The target is a phosphoesterase from Calditrichota, possibly a single domain of it: MKVGLISDTHGYLAPEVFSIFEGVELILHAGDIGNEQVIAELSAIAPVKAVYGNSDRFPLVSRYKRMNFFRLQKFYVCLTHIVSSPKTFAFQLFKMDKNVDVVIFGHTHRAEQARFKDILFVNPGSASQPRYGKAKSVAIMVVSNENIKVDFKYF

The starting design is a 90-residue minibinder: RPLSGSLEEIRRRERRIVDALQRGASGDELRPLLEDAARAMGPEAARKVSRALDVAVGRLPPREIVRLAARYFNLRLGPRSVLAQFFASQ

Computed backbone of the complex, before any changes:
């Protein structure tokens, strides 16, 4: 299963995303969407699950959740915008009795992945507003029966 | 990416969309016209356009709904798309 990971679009969806996400079966948007037009454009590629971010406003904050949980095959996924640290967030998930395998997040505009106590944390970076000296980014997440693999795409 | 219908059949349906937009059609009135044109491109196009319209109708102004569709029609049909030509001339 091929999944597109995108975040921090801030109301702009670059044309490169359409070709990079060709053939994905699902898109996950980790917040700071900007407007409904971004979601509508992504929906032409594949089904979209999204959460709102700290810069999103009405009506986005009334239409999307702050945090979303779902399964992709055997893996339990948490989609959220802000993760201050993997350790702190993993503790919060444990307190919620959530046995999560992967957390997709955004906010920092930094493409990165890290593992803490068998939880994979993935930030696709910003598709529109990268950190100074960095390229725009998204990620492709391939979900198989055995594992999850993440490939970052810069443009 | 083969088309189910001929390019000219699809362009004729695209012209109906432009005409409706210029007459002040609502998003609800535009939806069946957009879906009809997408069906002429094929079942994958119909599915993708319908999914985008589920988000766009009721949330975006009619002109922006058609502009969103025009981006997809341009990807499939290229510069011969009536919708793409319409927005390029504006």
């Amino acid at each position: 299963m091929k999944v597109g990971l995108i975040s921090d679009t801030h109301g702009y969806l670059a044309p490169e995303v359409f070709s990079i996400f060709e053939g994905v079966e699902l898109i996950l948007h980790a917040g700071d969407i900007g407007n409904e037009q971004v979601i509508a454009e992504l929906s032409a590629i594949a089904p979209v699950k999204a959460v709102y971010g700290n810069s999103d406003r009405f009506p986005l904050v009334s239409r999307y959740k702050r945090m979303n949980f779902f399964r992709l095959q055997k893996f339990y996924v948490c989609l959220t915008h802000i993760v201050s640290s993997p350790k702190t967030f993993a503790f919060q998930l444990f307190k919620m009795d959530k046995n999560v395998d992967v957390v997709i997040f955004g906010h920092t505009h930094r493409a990165e992945q890290a593992r803490f106590k068998d939880i994979l944390f993935v930030n696709p970076g910003s598709a529109s507003q990268p950190r100074y000296g960095k390229a725009k980014s998204v990620a492709i997440m391939v979900v198989s029966n055995e594992n999850i693999k993440v490939d970052f795409k810069y443009f | 990416r083969p088309l189910s219908g001929s390019l000219e059949e699809i362009r004729r349906r695209e012209r109906r969309i432009v005409d409706a937009l210029q007459r002040g059609a609502s998003g609800d009135e535009l939806r069946p016209l957009l879906e009809d044109a997408a069906r002429a491109m094929g079942p994958e196009a119909a599915r993708k356009v319908s999914r985008a319209l589920d988000v766009a109708v009721g949330r975006l102004p009619p002109r922006e709904i058609v502009r969103l569709a025009a981006r997809y029609f341009n990807l499939r049909l290229g510069p011969r798309s009536v919708l793409a030509q319409f927005f390029a001339s504006q």

The site is mostly helical. One stretch of the target runs from Glu36 to Pro47, mixing acidic side chains with the small nonpolar surfaces of Ala40 and Ala44, and its Phe18 and Arg63 lie nearby. The binder covers this area with helix 3, helix 4 and the loop between them. All structures and outcomes described here are computed predictions, and none has been measured in an experiment. Each candidate makes one replacement in the best design so far and is compared with it.

The first candidate, L75Y in helix 4, leaves predicted binding essentially unchanged. The binder's Leu75 rests against the target's Phe18. Tyrosine keeps that contact, reaches Ser19 and forms a hydrogen bond to Glu22, while the binder's Tyr72 settles against the target's Ala44. The added contacts bring no clear benefit here, so leucine stays.

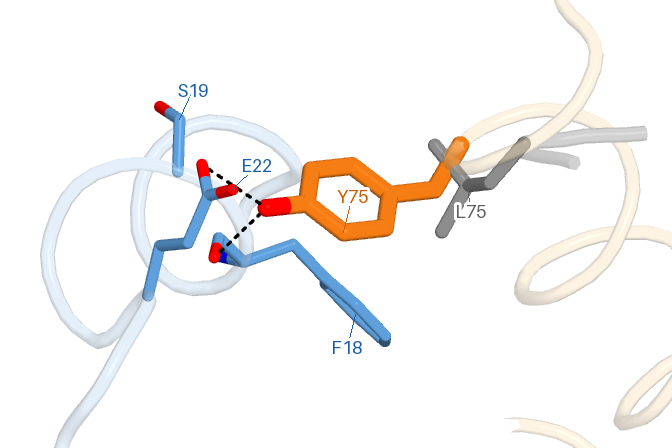
L75Y is shown with the old side chain in gray, the new one in orange, and the target's Phe18, Ser19 and Glu22 in blue. Throughout, dashed lines are the polar contacts of just the one model drawn; a bond that most other predictions lack is treated as absent in the text.

With R71I, also in helix 4, predicted affinity falls sharply. The binder's Arg71 lies against the target's Phe18 and forms a salt bridge with Glu41. Isoleucine is short, branched and uncharged, so it cannot supply that pairing, and the candidate has no reliable placement on the target.

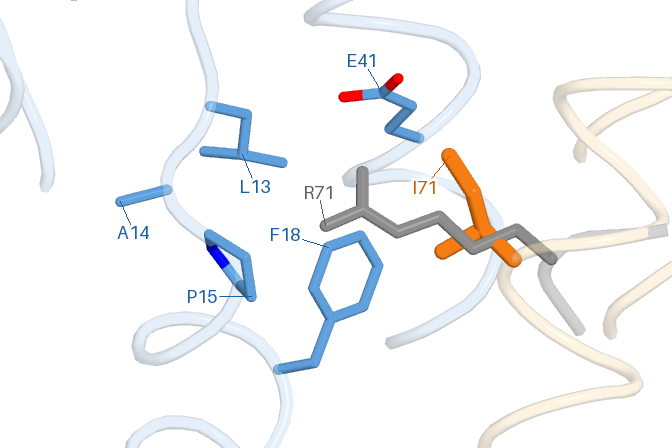
R71I is shown with the target's Leu13, Ala14, Pro15, Phe18 and Glu41.

L75E gives a much poorer predicted binder. Leucine offers the target's Phe18 a nonpolar partner, and with glutamate no convincing complex emerges. A likely reason is the cost of putting a negative charge against an aromatic ring, close to the target's acidic Glu22.

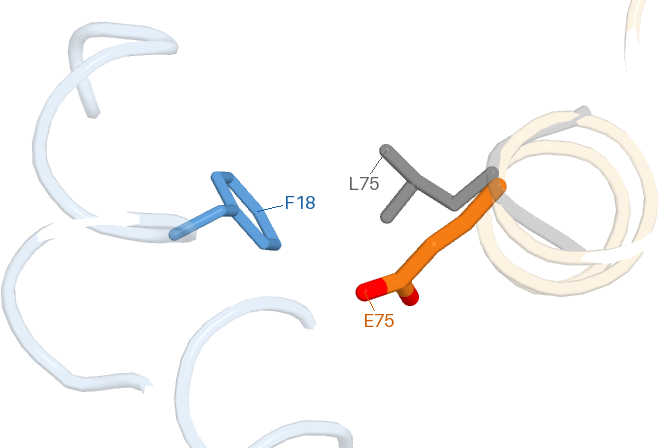
L75E is laid onto the earlier design's pose, beside the target's Phe18.

R71Y is computed to be strongly unfavorable. A tyrosine ring could in principle take over arginine's contact with the target's Phe18, but it has no positive charge for Glu41, and the binding geometry becomes uncertain. Bulk alone does not seem to satisfy this position.

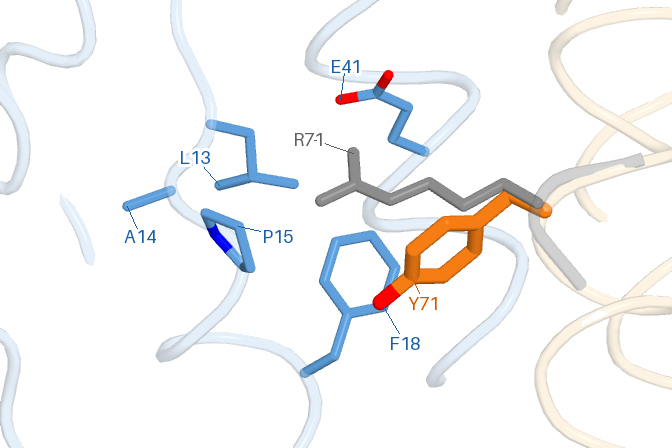
R71Y is laid onto the earlier design's pose, with the target's Leu13, Ala14, Pro15, Phe18 and Glu41.

L68I, in helix 4, improves predicted binding. The binder's Leu68 sits on the target's Ala40 and Glu41, and isoleucine holds both while adding Gln37. The binder's Tyr72 also meets the target's Ala44, although that contact appeared with L75Y without any gain. Isoleucine is the same size as leucine but branches closer to the backbone, which may fit this surface better. The replacement is carried forward.

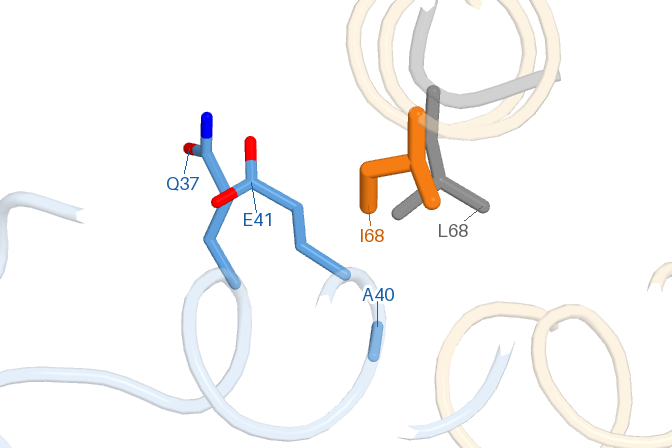
L68I is shown against the target's Gln37, Ala40 and Glu41.

In helix 3, R51Y greatly reduces predicted binding. The binder's Arg51 lies along the target's Ser43, Ala46 and Pro47 and donates a hydrogen bond to the Ser43 backbone. With tyrosine, the binder cannot be placed with confidence. A rigid ring probably cannot follow the path that a flexible arginine takes to that backbone.

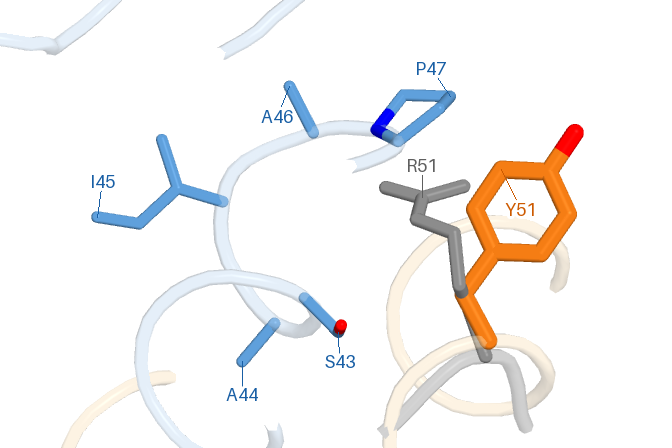
R51Y appears beside the target's Ser43, Ala44, Ile45, Ala46 and Pro47.

The loop replacement L60F yields a poorer predicted binder. The binder's Leu60 touches the target's Gln37, and phenylalanine touches Glu36 as well. The contacts do not explain the drop, though a large ring may be an awkward neighbor for these polar side chains.

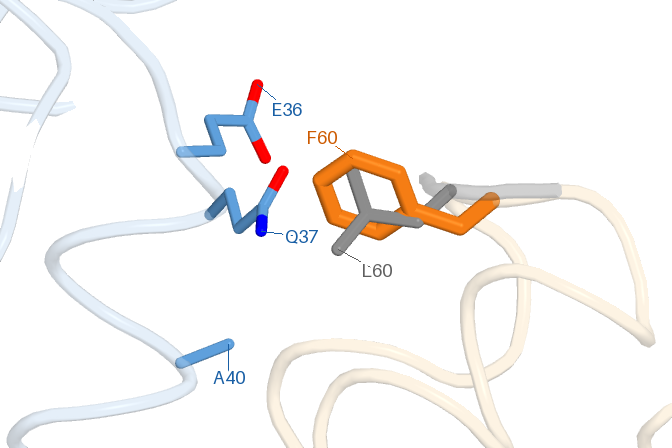
L60F is shown with the target's Glu36, Gln37 and Ala40.

Predicted affinity falls with R67K in helix 4. The binder's Arg67 only grazes the target's Gln37, and lysine makes no lasting contact at all. The charge is preserved, so arginine's longer reach may matter, but such a faint contact is thin evidence.

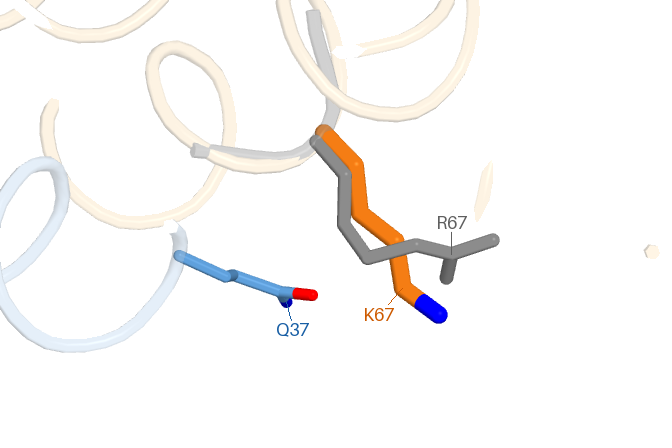
R67K appears near the target's Gln37.

R51K is computed to be highly unfavorable. Where arginine fits along the target's Ser43, Ala46 and Pro47, lysine leaves the complex poorly defined despite keeping the charge. Together with R51Y, this suggests that the position depends on arginine's length and its flat guanidinium group, which is well suited to hydrogen bonding with backbone carbonyls.

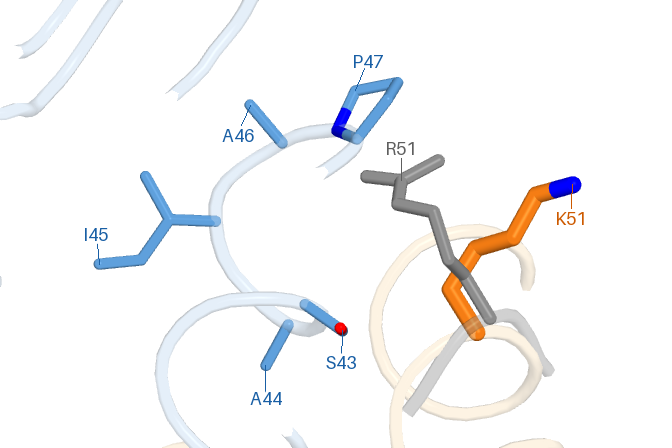
R51K is shown with the target's Ser43, Ala44, Ile45, Ala46 and Pro47.

R71E makes a far poorer predicted binder. In the best design so far, Arg71 touches the target's Phe18, pairs with Glu41 and also hydrogen bonds to the Leu13 backbone. Glutamate would face Glu41 with a like charge, and no dependable bound arrangement is found. Isoleucine, tyrosine and glutamate all give up the salt bridge, a plausible common cause of their losses.

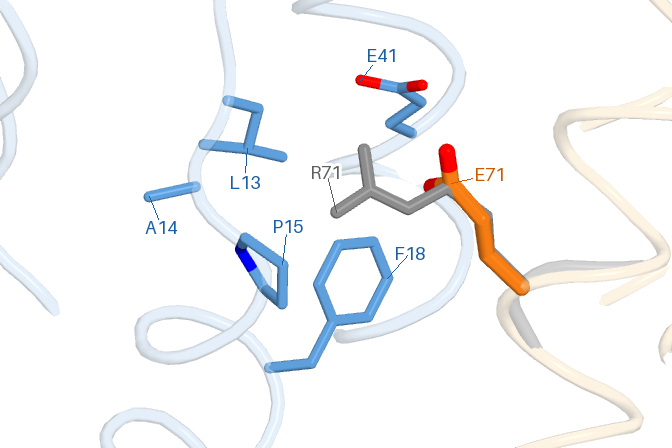
R71E is laid onto the earlier design's pose, among the target's Leu13, Ala14, Pro15, Phe18 and Glu41.

Back in the loop, R59E sends predicted affinity steeply down. The binder's Arg59 lies against the target's Glu36 and Arg63, forming a salt bridge with the first while sharing the charge of the second. Reversing the charge might suit Arg63, but it would repel Glu36, and the candidate finds no clear position on the target.

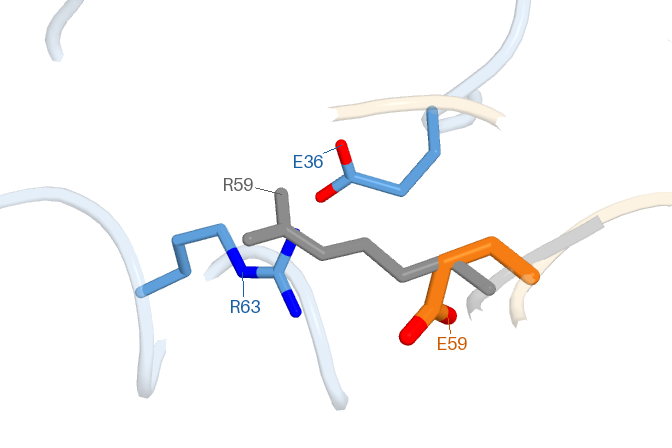
R59E is shown with the target's Glu36 and Arg63.

With R59Q, predicted binding is also much reduced. Glutamine hydrogen bonds to the target's Arg63 and removes the repulsion there, but it loses arginine's packing and the salt bridge to Glu36. Both replacements suggest that pairing with Glu36 is worth more than accommodating Arg63.

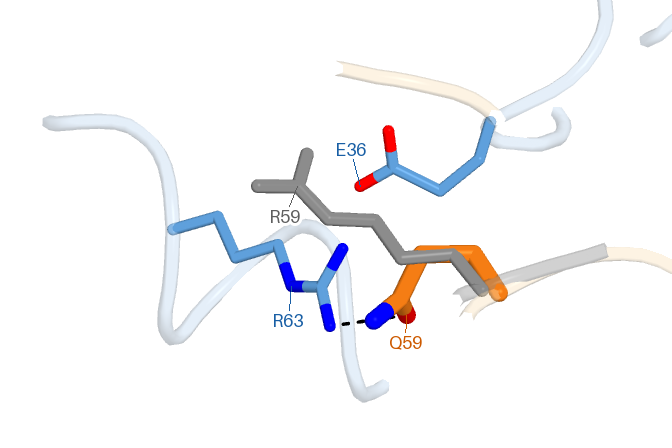
R59Q appears beside the target's Glu36 and Arg63.

I17A, in helix 1, gives a better predicted binder. Neither isoleucine nor alanine makes a stable contact with the target, so the interface offers no explanation. Alanine favors helices and may help the binder's own fold, though that is only an inference. Ala17 joins Ile68 in the best design so far.

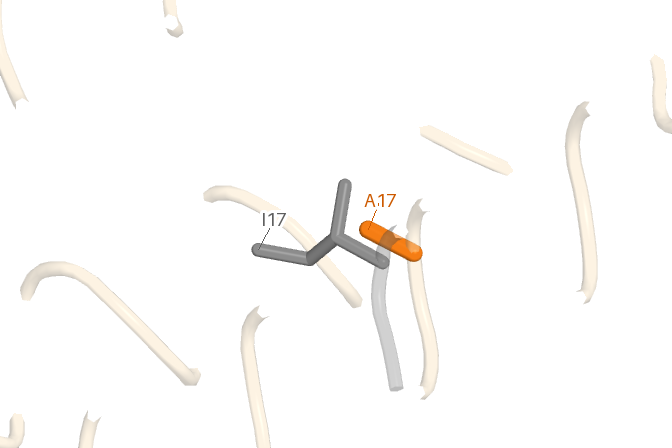
I17A is shown with no target residue close enough to draw.

L75Y, now made alongside Ile68 and Ala17, raises predicted affinity substantially. In this background the binder's Leu75 has no consistent contact with the target, whereas tyrosine lies against Phe18 and Ser19 and hydrogen bonds to Glu22. Elsewhere, the binder's Arg59 loses its close packing with the target's Glu36 but keeps the salt bridge. Tyrosine may help this time because it restores a Phe18 contact that leucine still made in the starting design. It is kept, and it shows how the value of a replacement can depend on the rest of the sequence.

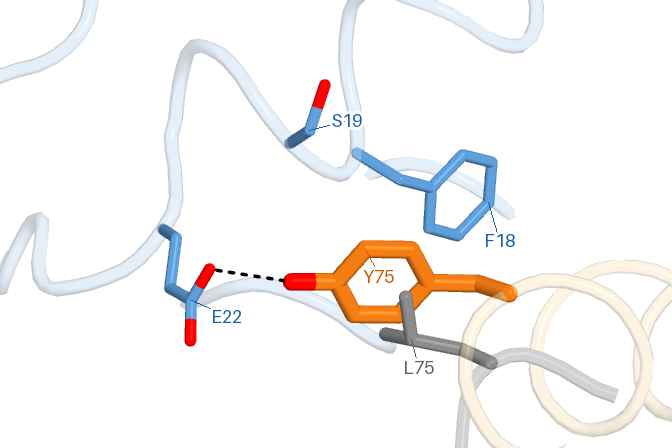
L75Y is shown with the target's Phe18, Ser19 and Glu22.

I68K is computed to be very unfavorable. The binder's Ile68 covers the target's Gln37, Ala40 and Glu41, and with lysine there is no trustworthy model of the complex. Although Glu41 offers an opposite charge, the spot over Ala40 appears to need compact nonpolar packing.

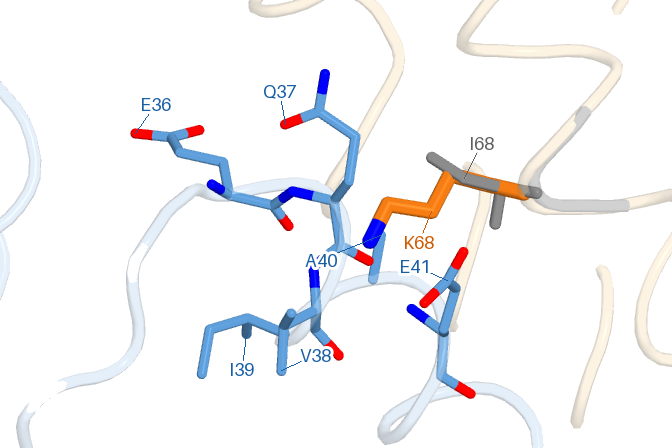
I68K is laid onto the earlier design's pose, with the target's Glu36, Gln37, Val38, Ile39, Ala40 and Glu41.

Y75F leaves predicted binding about where it was. Phenylalanine retains the contacts with the target's Phe18 and Ser19 but lacks the hydroxyl that bonds to Glu22. The aromatic ring therefore seems to provide most of the benefit. Tyrosine remains in place.

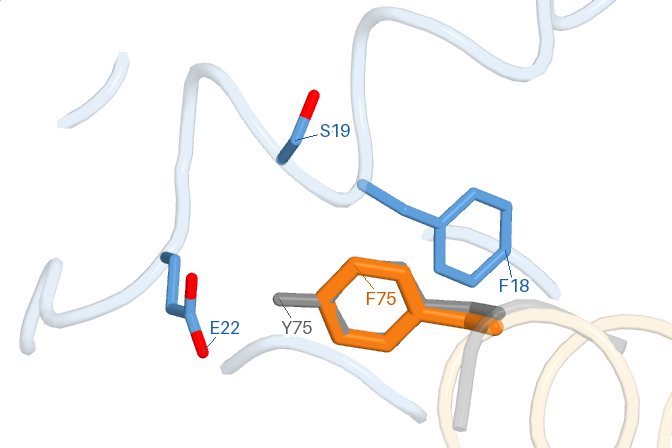
Y75F appears with the target's Phe18, Ser19 and Glu22.

The best design overall combines I17A, L68I and L75Y. It is a far better predicted binder than the starting design, and its interface is modelled with confidence.

Its sequence is: RPLSGSLEEIRRRERRAVDALQRGASGDELRPLLEDAARAMGPEAARKVSRALDVAVGRLPPREIVRIAARYFNYRLGPRSVLAQFFASQ

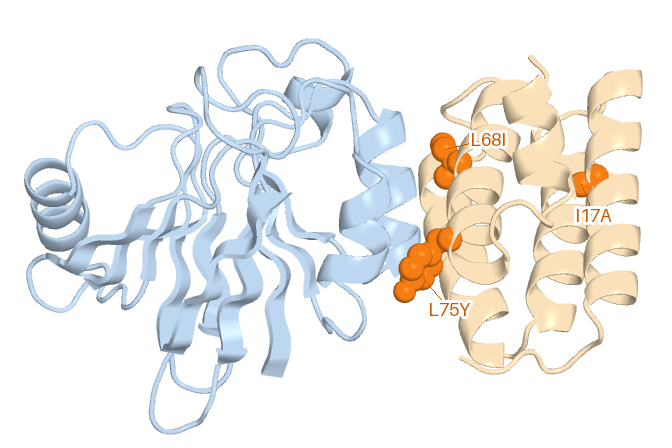
The whole final complex shows the target in pale blue and the binder in pale orange, with the side chains of I17A, L68I and L75Y as orange spheres.

Against this target, the predictions favor arginine at three binder positions. Arg51 reaches the backbone of the target's Ser43 and Ile45, Arg59 pairs with its Glu36, and Arg71 pairs with its Glu41 while contacting Phe18 and the Leu13 backbone. They also favor a compact nonpolar side chain at binder position 68, isoleucine ahead of leucine, and alanine at position 17, away from the interface. With those in place, position 75 does best with an aromatic ring against the target's Phe18, whether tyrosine or phenylalanine.

The binder's Lys48, Ala52 and Tyr72 cover the target's Ala44, its Val55 covers Ile39 and Ala40, and its Arg1 pairs with Glu22, but these positions were not varied, so their preferences are unknown. The predictions argue against replacing the three central arginines, even with lysine at 51, and against phenylalanine at 60, lysine at 67 or 68, and glutamate at 75.